The starting design is an antibody Fv that lies across the helices of its target, a four helix bundle protein from Okeania sp. KiyG1. All structures here are computed, and every change in binding is a prediction from the modelled interface rather than a measurement.

Target sequence, possibly one domain of the protein: MRESEYAESRADFVHQLRIAIKEANETQYWLELLHQADYINKKGFKSINQDCIEVIKILIAIIKSTTKNNY

Starting design: VH: EVQLVQSGAELKKPGESLKISCKASGYGSLHYFLVWVRQMPGEGLEWMGSILIANSIKRYSLSFEGRVTFSVDKSTTTAYLQWSSLKVSDSAIYYCARLRASKSLNIYFAPWGQGTLVTVSS VL: DIVMTQSPSSLSASVGDRVTITCRASQSISNYLNWYQQKPGKAPKVLIYAASSLQSGIPSRFSGSGSGSHFTLTISSLQPEDFATYYCQESYDAIDLTFGQGTKVEIK

A model of the two together, with the target as the first chain:
């Protein structure tokens, strides 16, 4: 049971993952503002932004795996 | 580049609790997934589950759910694997690894920590 | 659950040999397959992801092929540092990642 819970717990898990995607997108927005204000350098911005992109990709992969078991 | 550094070897008795750690050395972003992998003596690799460091969203494999706990101390950017009551069958090497994703959403593990040897004997 | 079965479980080979290791999935997993190398006393490291994509820093003598349910790892000319255990891993089911049981490559 890759999902550790019952069917309603699976829906909650997917909801938590969608919230995490939203949080990662918001983090990218704040990183852009800090970079534009010269608060962080270009190298630091690029590194953190790439990490956020990767997290979003992984969350999408997990959501796809979780939801396809419902079909 | 960033390395995963794991806590040192542990020698424990059955029934004792244990918490082992994994931390990215160098600068630390909270934006990564970490996985835990067990390797029992002379055996292959078993994925135990994943945790997103930034918000502690976690998923246990079926084999390990209820047997271990993943946690994160965000103030030190350190992930933990813990047991409330160790058994002799928990004796193994425990690796952490970073979960990576390709452009096409293939996921894989790189880099890996050096491993933590846990020995549980009476 | 997806079961990953490697063959052979072990093999003996000489430096310079061409070595082929196979991995079979119990269902189609498209190209969601990774290969790892583990030397004794060391952590595993990824060689290949997405069935055939070579990880940065891995020598070109390593190659992966296959799709669906049958995959191969090939070492075109075995080197002394290649004696290790090799694991396949599916990543098709991102919430239940499964390793094969391993293939040990030994010196003849």
């Amino acid at each position: 049971m890759r999902e550790s819970e019952y069917a309603e717990s699976r829906a909650d898990f997917v909801h938590q993952l969608r919230i995490a995607i939203k949080e990662a997108n918001e983090t990218q927005y704040w990183l852009e503002l800090l970079h534009q204000a010269d608060y962080i350098n270009k190298k630091g911005f690029k590194s953190i932004n790439q990490d956020c992109i990767e997290v979003i990709k992984i969350l999408i992969a997990i959501i796809k795996s979780t939801t396809k078991n419902n079909y | 580049e960033v390395q995963l550094v794991q806590s040192g070897a542990e020698l424990k008795k059955p029934g004792e609790s244990l918490k082992i750690s994994c931390k990215a050395s160098g600068y630390g972003s909270l934006h990564y997934f970490l996985v835990w992998v067990r390797q029992m003596p002379g055996e292959g690799l078993e994925w135990m589950g994943s945790i997103l460091i930034a918000n502690s969203i976690k998923r246990y494999s079926l084999s390990f759910e209820g047997r271990v706990t993943f946690s994160v101390d965000k103030s030190t950017t350190t992930a933990y694997l813990q047991w409330s009551s160790l058994k002799v069958s928990d004796s193994a090497i425990y690796y952490c690894a970073r979960l990576r994703a390709s452009k096409s959403l293939n996921i894989y593990f790189a880099p890996w920590g050096q491993g933590t040897l846990v020995t549980v004997s009476s | 659950d997806i079961v990953m079965t490697q063959s052979p479980s072990s093999l003996s080979a000489s430096v310079g040999d061409r070595v082929t290791i196979t991995c079979r999935a119990s269902q189609s997993i498209s190209n969601y397959l990774n290969w790892y190398q583990q030397k004794p006393g060391k952590a595993p490291k990824v060689l290949i992801y997405a069935a055939s994509s070579l990880q940065s820093g891995i020598p070109s003598r390593f190659s992966g092929s296959g799709s669906g349910s049958h995959f191969t790892l090939t070492i075109s000319s075995l080197q002394p540092e290649d004696f290790a255990t090799y694991y396949c891993q599916e990543s098709y089911d991102a919430i239940d990642l499964t390793f094969g049981q391993g293939t040990k490559v030994e010196i003849k």

Numbering is sequential along each chain, and antibody residues are marked VH or VL. VH Phe33 and Leu99 and VL Ala94 and Ile95 cover a hydrophobic strip formed by target Ile58, Leu59, Ala61 and Ile62. Beside it, VH Arg98 pairs with target Asp51 and Glu54, and VH Arg100 also pairs with Glu54. CDR-H2 reaches across to target Phe13 through Glu23, while the CDR-L3 backbone hydrogen bonds to target Ser65. Each mutant is compared with the parent, meaning the best design so far.

The first mutant takes VL Asp93 to Glu, and our model suggests that this hinders recognition of the target. The CDR-L3 aspartate only grazes target Ser65, yet with glutamate the complex has no reliable pose. The charge is unchanged, and so light a contact does not explain the loss. Asp stays.

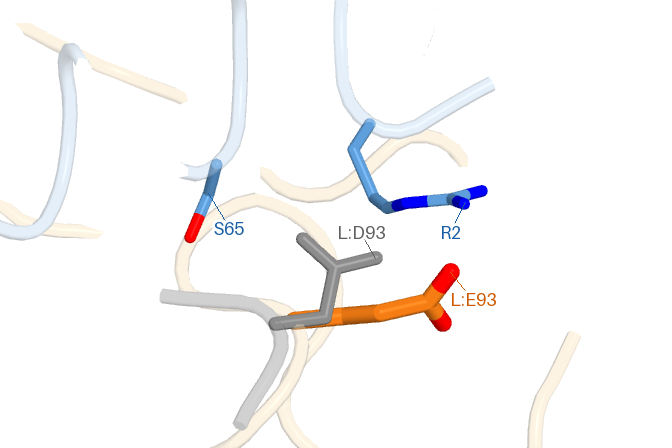
VL Asp93 to Glu, laid onto the parent's pose near target Arg2 and Ser65, with the old side chain gray, the new one orange and target residues blue. Throughout, dashed lines are the polar contacts of just the one model drawn; only those that persist from model to model count as bonds in the text.

VH Arg59 to Lys is likely an improvement. Both side chains reach from CDR-H2 to rest against target Phe13, so the contacts offer no clear reason. Lysine keeps the positive charge in a slimmer group, which may fit more easily beside the ring. This mutant becomes the parent.

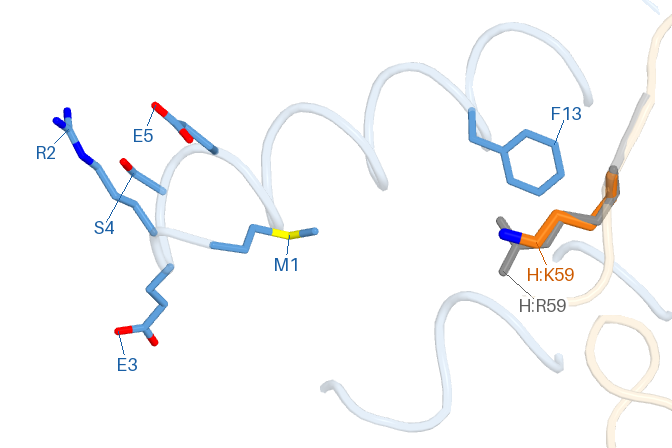
VH Arg59 to Lys, with target Phe13 and Met1 through Glu5.

Think of VH Ala101 to Ser together with VL Ala94 to Pro as neutral for predicted binding. VH Ser101 keeps the backbone hydrogen bond to target Glu54 and the packing against Ile58, but lets go of Lys57. VL Pro94 still covers target Ala61 and Ile62, and now touches Ser65 without the backbone hydrogen bond. VL Asp93 bonds to that serine instead, and VH Leu52 gains target Leu59. Gains and losses may cancel, and neither replacement is kept.

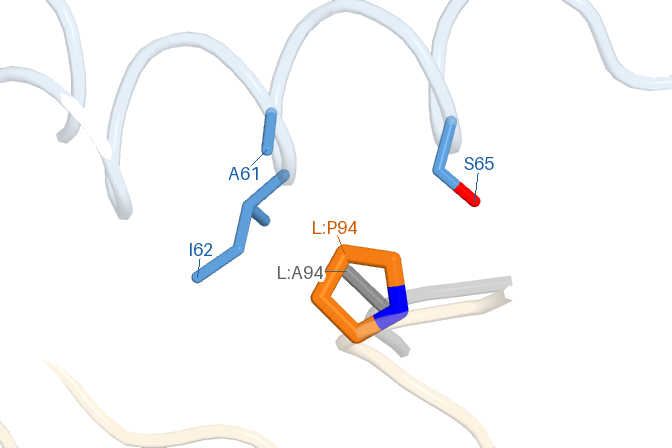
VL Ala94 to Pro, with target Ala61, Ile62 and Ser65.

The bottom line on VH His31 to Phe is that predicted binding is essentially unaffected. In CDR-H1, histidine lies against target Thr27, Asp51 and Cys52, and the more hydrophobic phenyl ring adds Ile48. Elsewhere, VH Asn55 loses its hydrogen bond to target Glu23. Either ring seems to suit the site, and the parent stands.

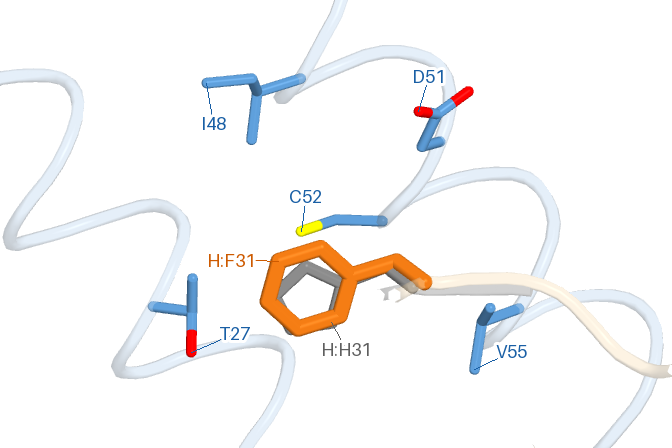
VH His31 to Phe, with target Thr27, Ile48, Asp51, Cys52 and Val55.

As a variant of the parent, VH Tyr32 to Phe is expected to bind about equally well. Both rings just brush target Val55, so the hydroxyl appears to contribute little. A new hydrogen bond from VL Asp93 to target Asn69 brings no evident benefit, and Tyr stays.

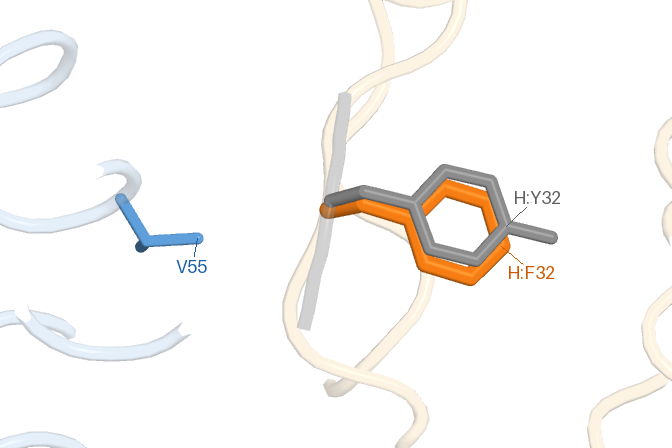
VH Tyr32 to Phe, beside target Val55.

Our model suggests that VH Lys59 to Arg combined with VL Ala94 to Pro hinders recognition. Arginine meets target Phe13 as lysine does. Proline again trades its backbone hydrogen bond to target Ser65 for packing, with VL Asp93 bonding there instead. VH Leu52 gains target Leu59, and VH Ala101 loses target Lys57. Undoing the earlier lysine gain could account for the decline, though proline's share is not isolated. Both are dropped.

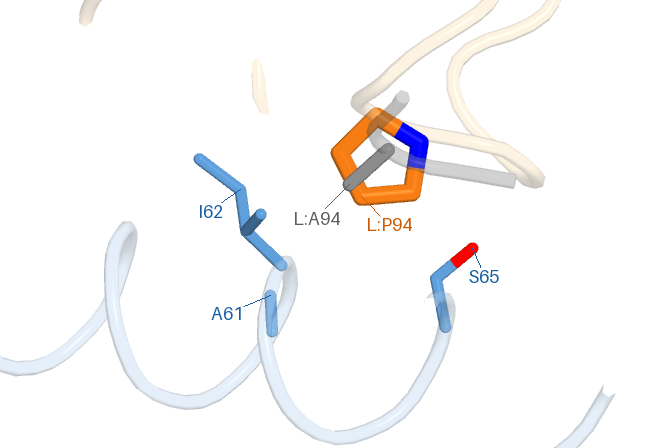
VL Ala94 to Pro, with target Ala61, Ile62 and Ser65.

VH Leu105 to Ile is likely a wash. Either isomer lays its hydrocarbon against target Lys57, so the position of the branch seems unimportant in this part of CDR-H3. The bond from VH Asn55 to target Glu23 disappears again, at no apparent cost. Leu stays.

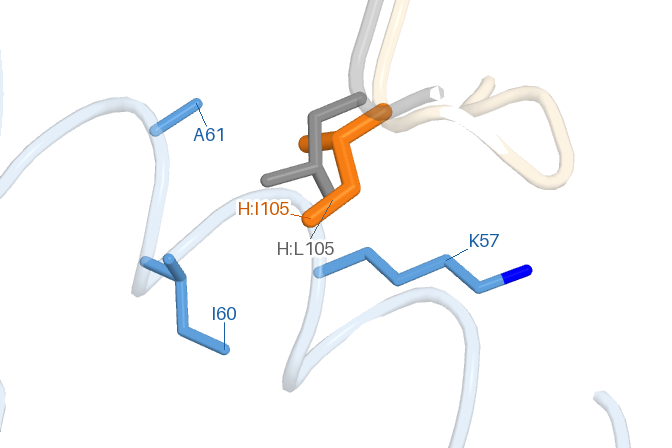
VH Leu105 to Ile, with target Lys57, Ile60 and Ala61.

Think of VH His31 to Phe paired with VH Leu52 to Tyr as a predicted upgrade to binding. VH Phe31 adds target Ile48 as before. In CDR-H2, VH Leu52 touches target Val55, while the longer tyrosine spans Val55 and Ala20, bridging two helices. VH Ser29 loses target Ile48, VH Asn55 loses target Glu23, and VL Ile95 loses target Ile62. Since the phenylalanine alone is neutral, the tyrosine probably drives the gain, by itself or with the phenylalanine's help. Both enter the parent.

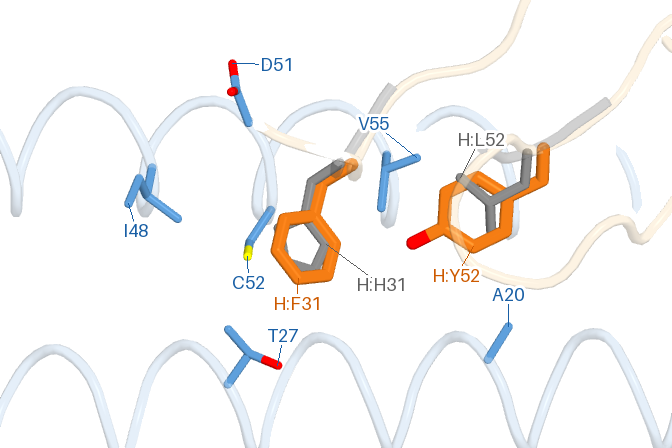
VH His31 to Phe and VH Leu52 to Tyr, with target Ala20, Thr27, Ile48, Asp51, Cys52 and Val55.

For VL Ala94 to Tyr, the bottom line is poorer predicted binding. Tyrosine keeps target Ile62 and the backbone hydrogen bond to Ser65, and also packs against that serine, but it loses Ala61. VL Asp93 gains a bond to target Asn69. The ring may be too bulky to sit as close to the helix as a methyl does. Ala stays.

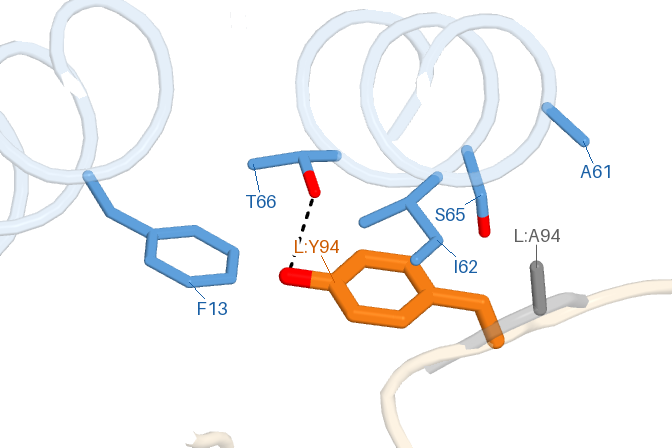
VL Ala94 to Tyr, with target Phe13, Ala61, Ile62, Ser65 and Thr66.

As a variant of the parent, VH Arg100 to Tyr is predicted to be a far weaker binder. The CDR-H3 arginine lies along target Glu54 and forms a salt bridge with it, whereas the tyrosine mutant finds no dependable pose. A neutral ring cannot supply that charge pairing, which suggests that the bridge anchors the loop. Arg stays.

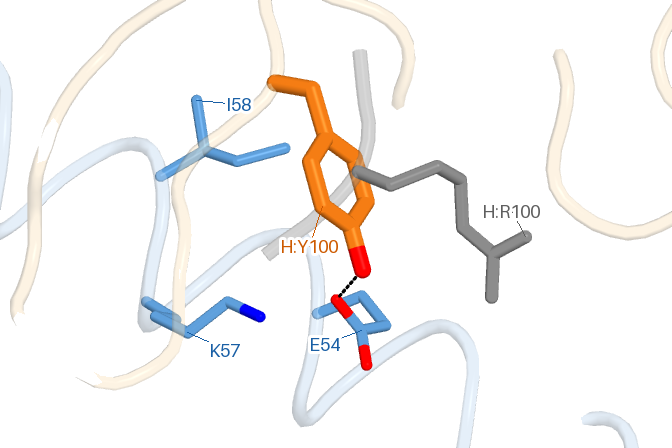
VH Arg100 to Tyr, with target Glu54, Lys57 and Ile58.

Our model suggests that VH Leu105 to Phe has little effect on recognition. The ring preserves the contact with target Lys57 and extends to Ile60, without evident reward. Leu, Ile and Phe all appear adequate here, and the parent keeps Leu.

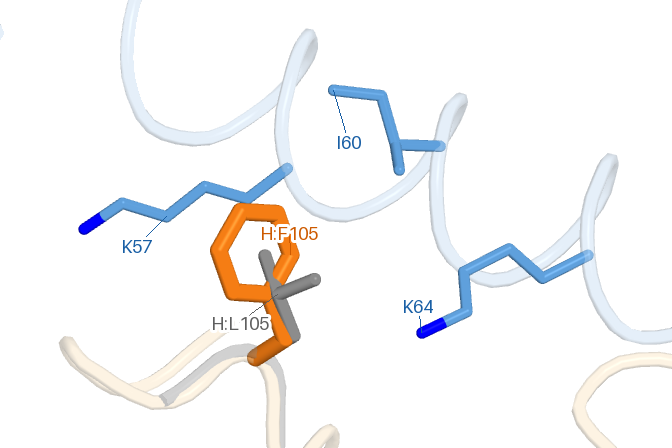
VH Leu105 to Phe, with target Lys57, Ile60 and Lys64.

VH Tyr52 to Val is likely a major setback. Tyrosine spans target Ala20 and Val55, but with valine the model cannot place the complex with confidence. Valine is shorter than either tyrosine or the original leucine, and probably leaves a gap between the target helices unfilled. Tyr stays.

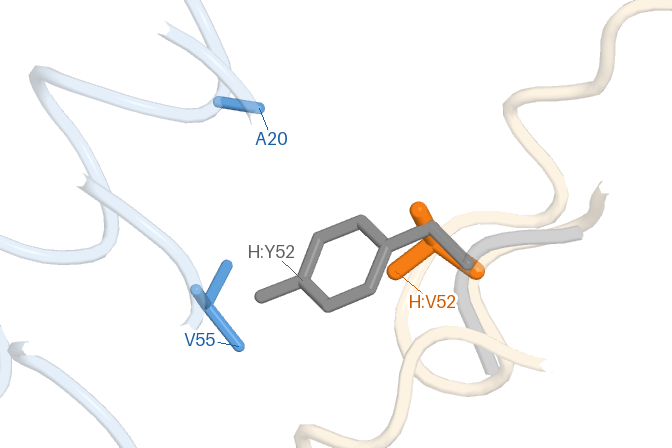
VH Tyr52 to Val, with target Ala20 and Val55.

Think of VH Lys103 to Asp as a predicted upgrade to binding. The CDR-H3 lysine hardly meets target Lys57, and the two carry like charges. Aspartate forms a salt bridge with it, plausibly turning repulsion into attraction. Packing also grows elsewhere, with VH Ser29 reaching target Ile48, VH Phe31 reaching target Val55 and VH Tyr52 reaching target Leu59. This mutant becomes the parent.

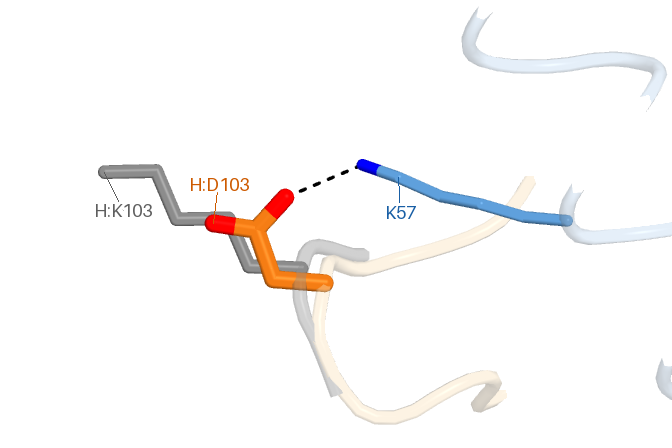
VH Lys103 to Asp, beside target Lys57.

The bottom line on VH Lys59 to Arg with VL Ile95 to Leu is poorer predicted binding. Arginine retains target Phe13. VL Leu95 keeps target Ile62 and Thr66 but exchanges Ser65 for Phe13. VL Asp93 gains a bond to target Asn69, while VH Ser29, VH Tyr52 and VL Ala94 lose target Ile48, Leu59 and Ala61, respectively. The decline fits the earlier preference for lysine, but the leucine's effect cannot be separated. Neither is kept.

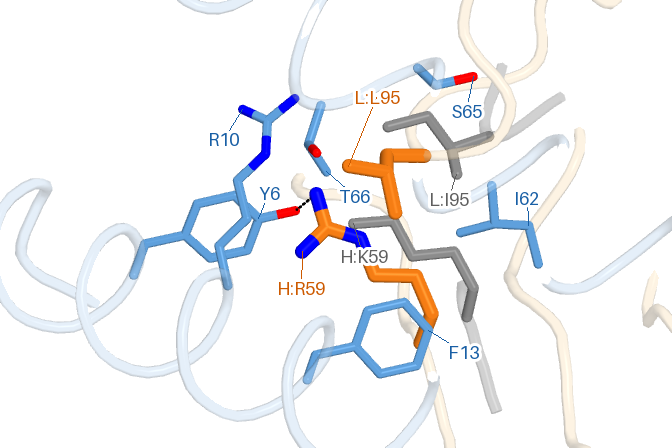
VL Ile95 to Leu and VH Lys59 to Arg, with target Tyr6, Arg10, Phe13, Ile62, Ser65 and Thr66.

As a variant of the parent, VH Phe31 to Gln is expected to be a weaker binder. Glutamine holds on to target Asp51 and Cys52 but gives up Thr27, Ile48 and Val55. Since histidine and phenylalanine fare alike earlier, a flat ring may be what covers this patch better than a flexible amide. Phe stays.

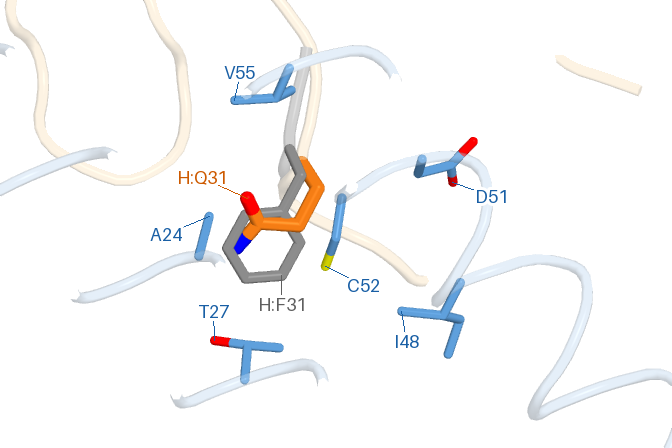
VH Phe31 to Gln, with target Ala24, Thr27, Ile48, Asp51, Cys52 and Val55.

Our model suggests that VL Tyr32 to Glu leaves recognition about the same. Neither side chain makes lasting contact from this CDR-L1 position, which probably explains why such different chemistry is tolerated. VH Tyr52 slips off target Leu59 without apparent cost. The parent stands.

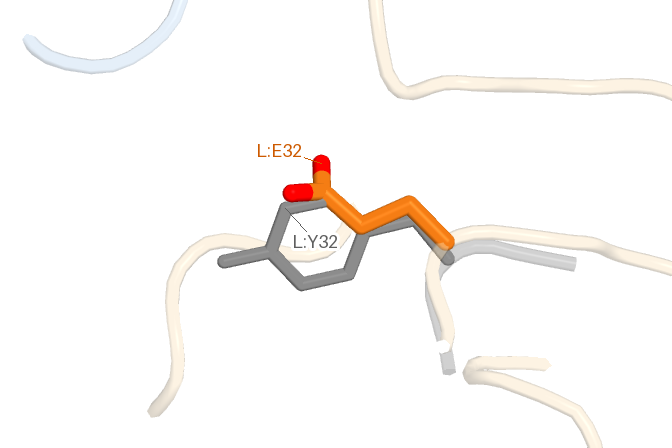
VL Tyr32 to Glu, with no target residue close enough to be drawn.

VH Ile53 to Val is likely a wash. Although it follows VH Tyr52 in CDR-H2, this position has no persistent contact with the target in either form, and removing one carbon seems to matter little. Ile stays.

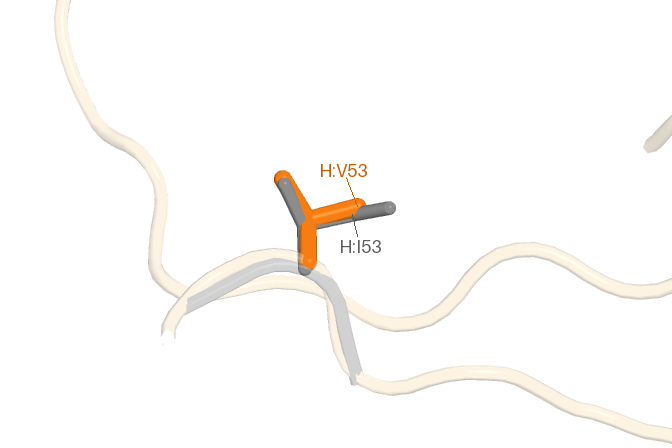
VH Ile53 to Val, with no target residue near enough to be drawn.

The best design overall carries VH His31 to Phe, Leu52 to Tyr, Arg59 to Lys and Lys103 to Asp, with VL unchanged. It is predicted to bind far better than the start, and its interface is modelled with confidence.

Final design: VH: EVQLVQSGAELKKPGESLKISCKASGYGSLFYFLVWVRQMPGEGLEWMGSIYIANSIKKYSLSFEGRVTFSVDKSTTTAYLQWSSLKVSDSAIYYCARLRASDSLNIYFAPWGQGTLVTVSS VL: DIVMTQSPSSLSASVGDRVTITCRASQSISNYLNWYQQKPGKAPKVLIYAASSLQSGIPSRFSGSGSGSHFTLTISSLQPEDFATYYCQESYDAIDLTFGQGTKVEIK

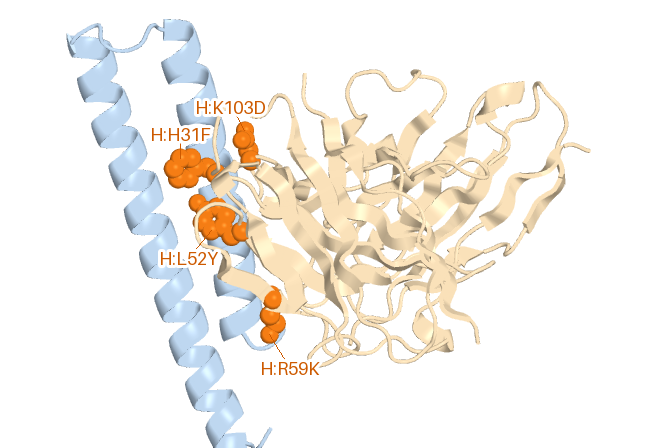
The final complex, with the target pale blue, the binder pale orange and the side chains that differ from the start as orange spheres.

Against this target, the predictions favor hydrophobic cover flanked by matched charges. VH Phe33 and Leu99 and VL Ala94 and Ile95 cover the strip from target Ile58 to Ile62, and VH Ile57 lies against target Phe13, Gln16 and Leu17. VH 52 does best with a large aromatic that reaches target Ala20, Val55 and Leu59, VH 31 with a ring near target Cys52, and VH 59 with lysine beside target Phe13. Target Asp51 and Glu54 call for positive partners, supplied by VH Arg98 and Arg100, while target Lys57 favors an acid at VH 103. VH 105 accepts several hydrophobic shapes.

The predictions argue against trading VH Arg100 for a neutral ring, shrinking VH 52 to valine, putting glutamine at VH 31 or restoring arginine at VH 59. In CDR-L3, they favor keeping the short Asp at VL 93 over Glu, and the small Ala at VL 94 over a bulky aromatic.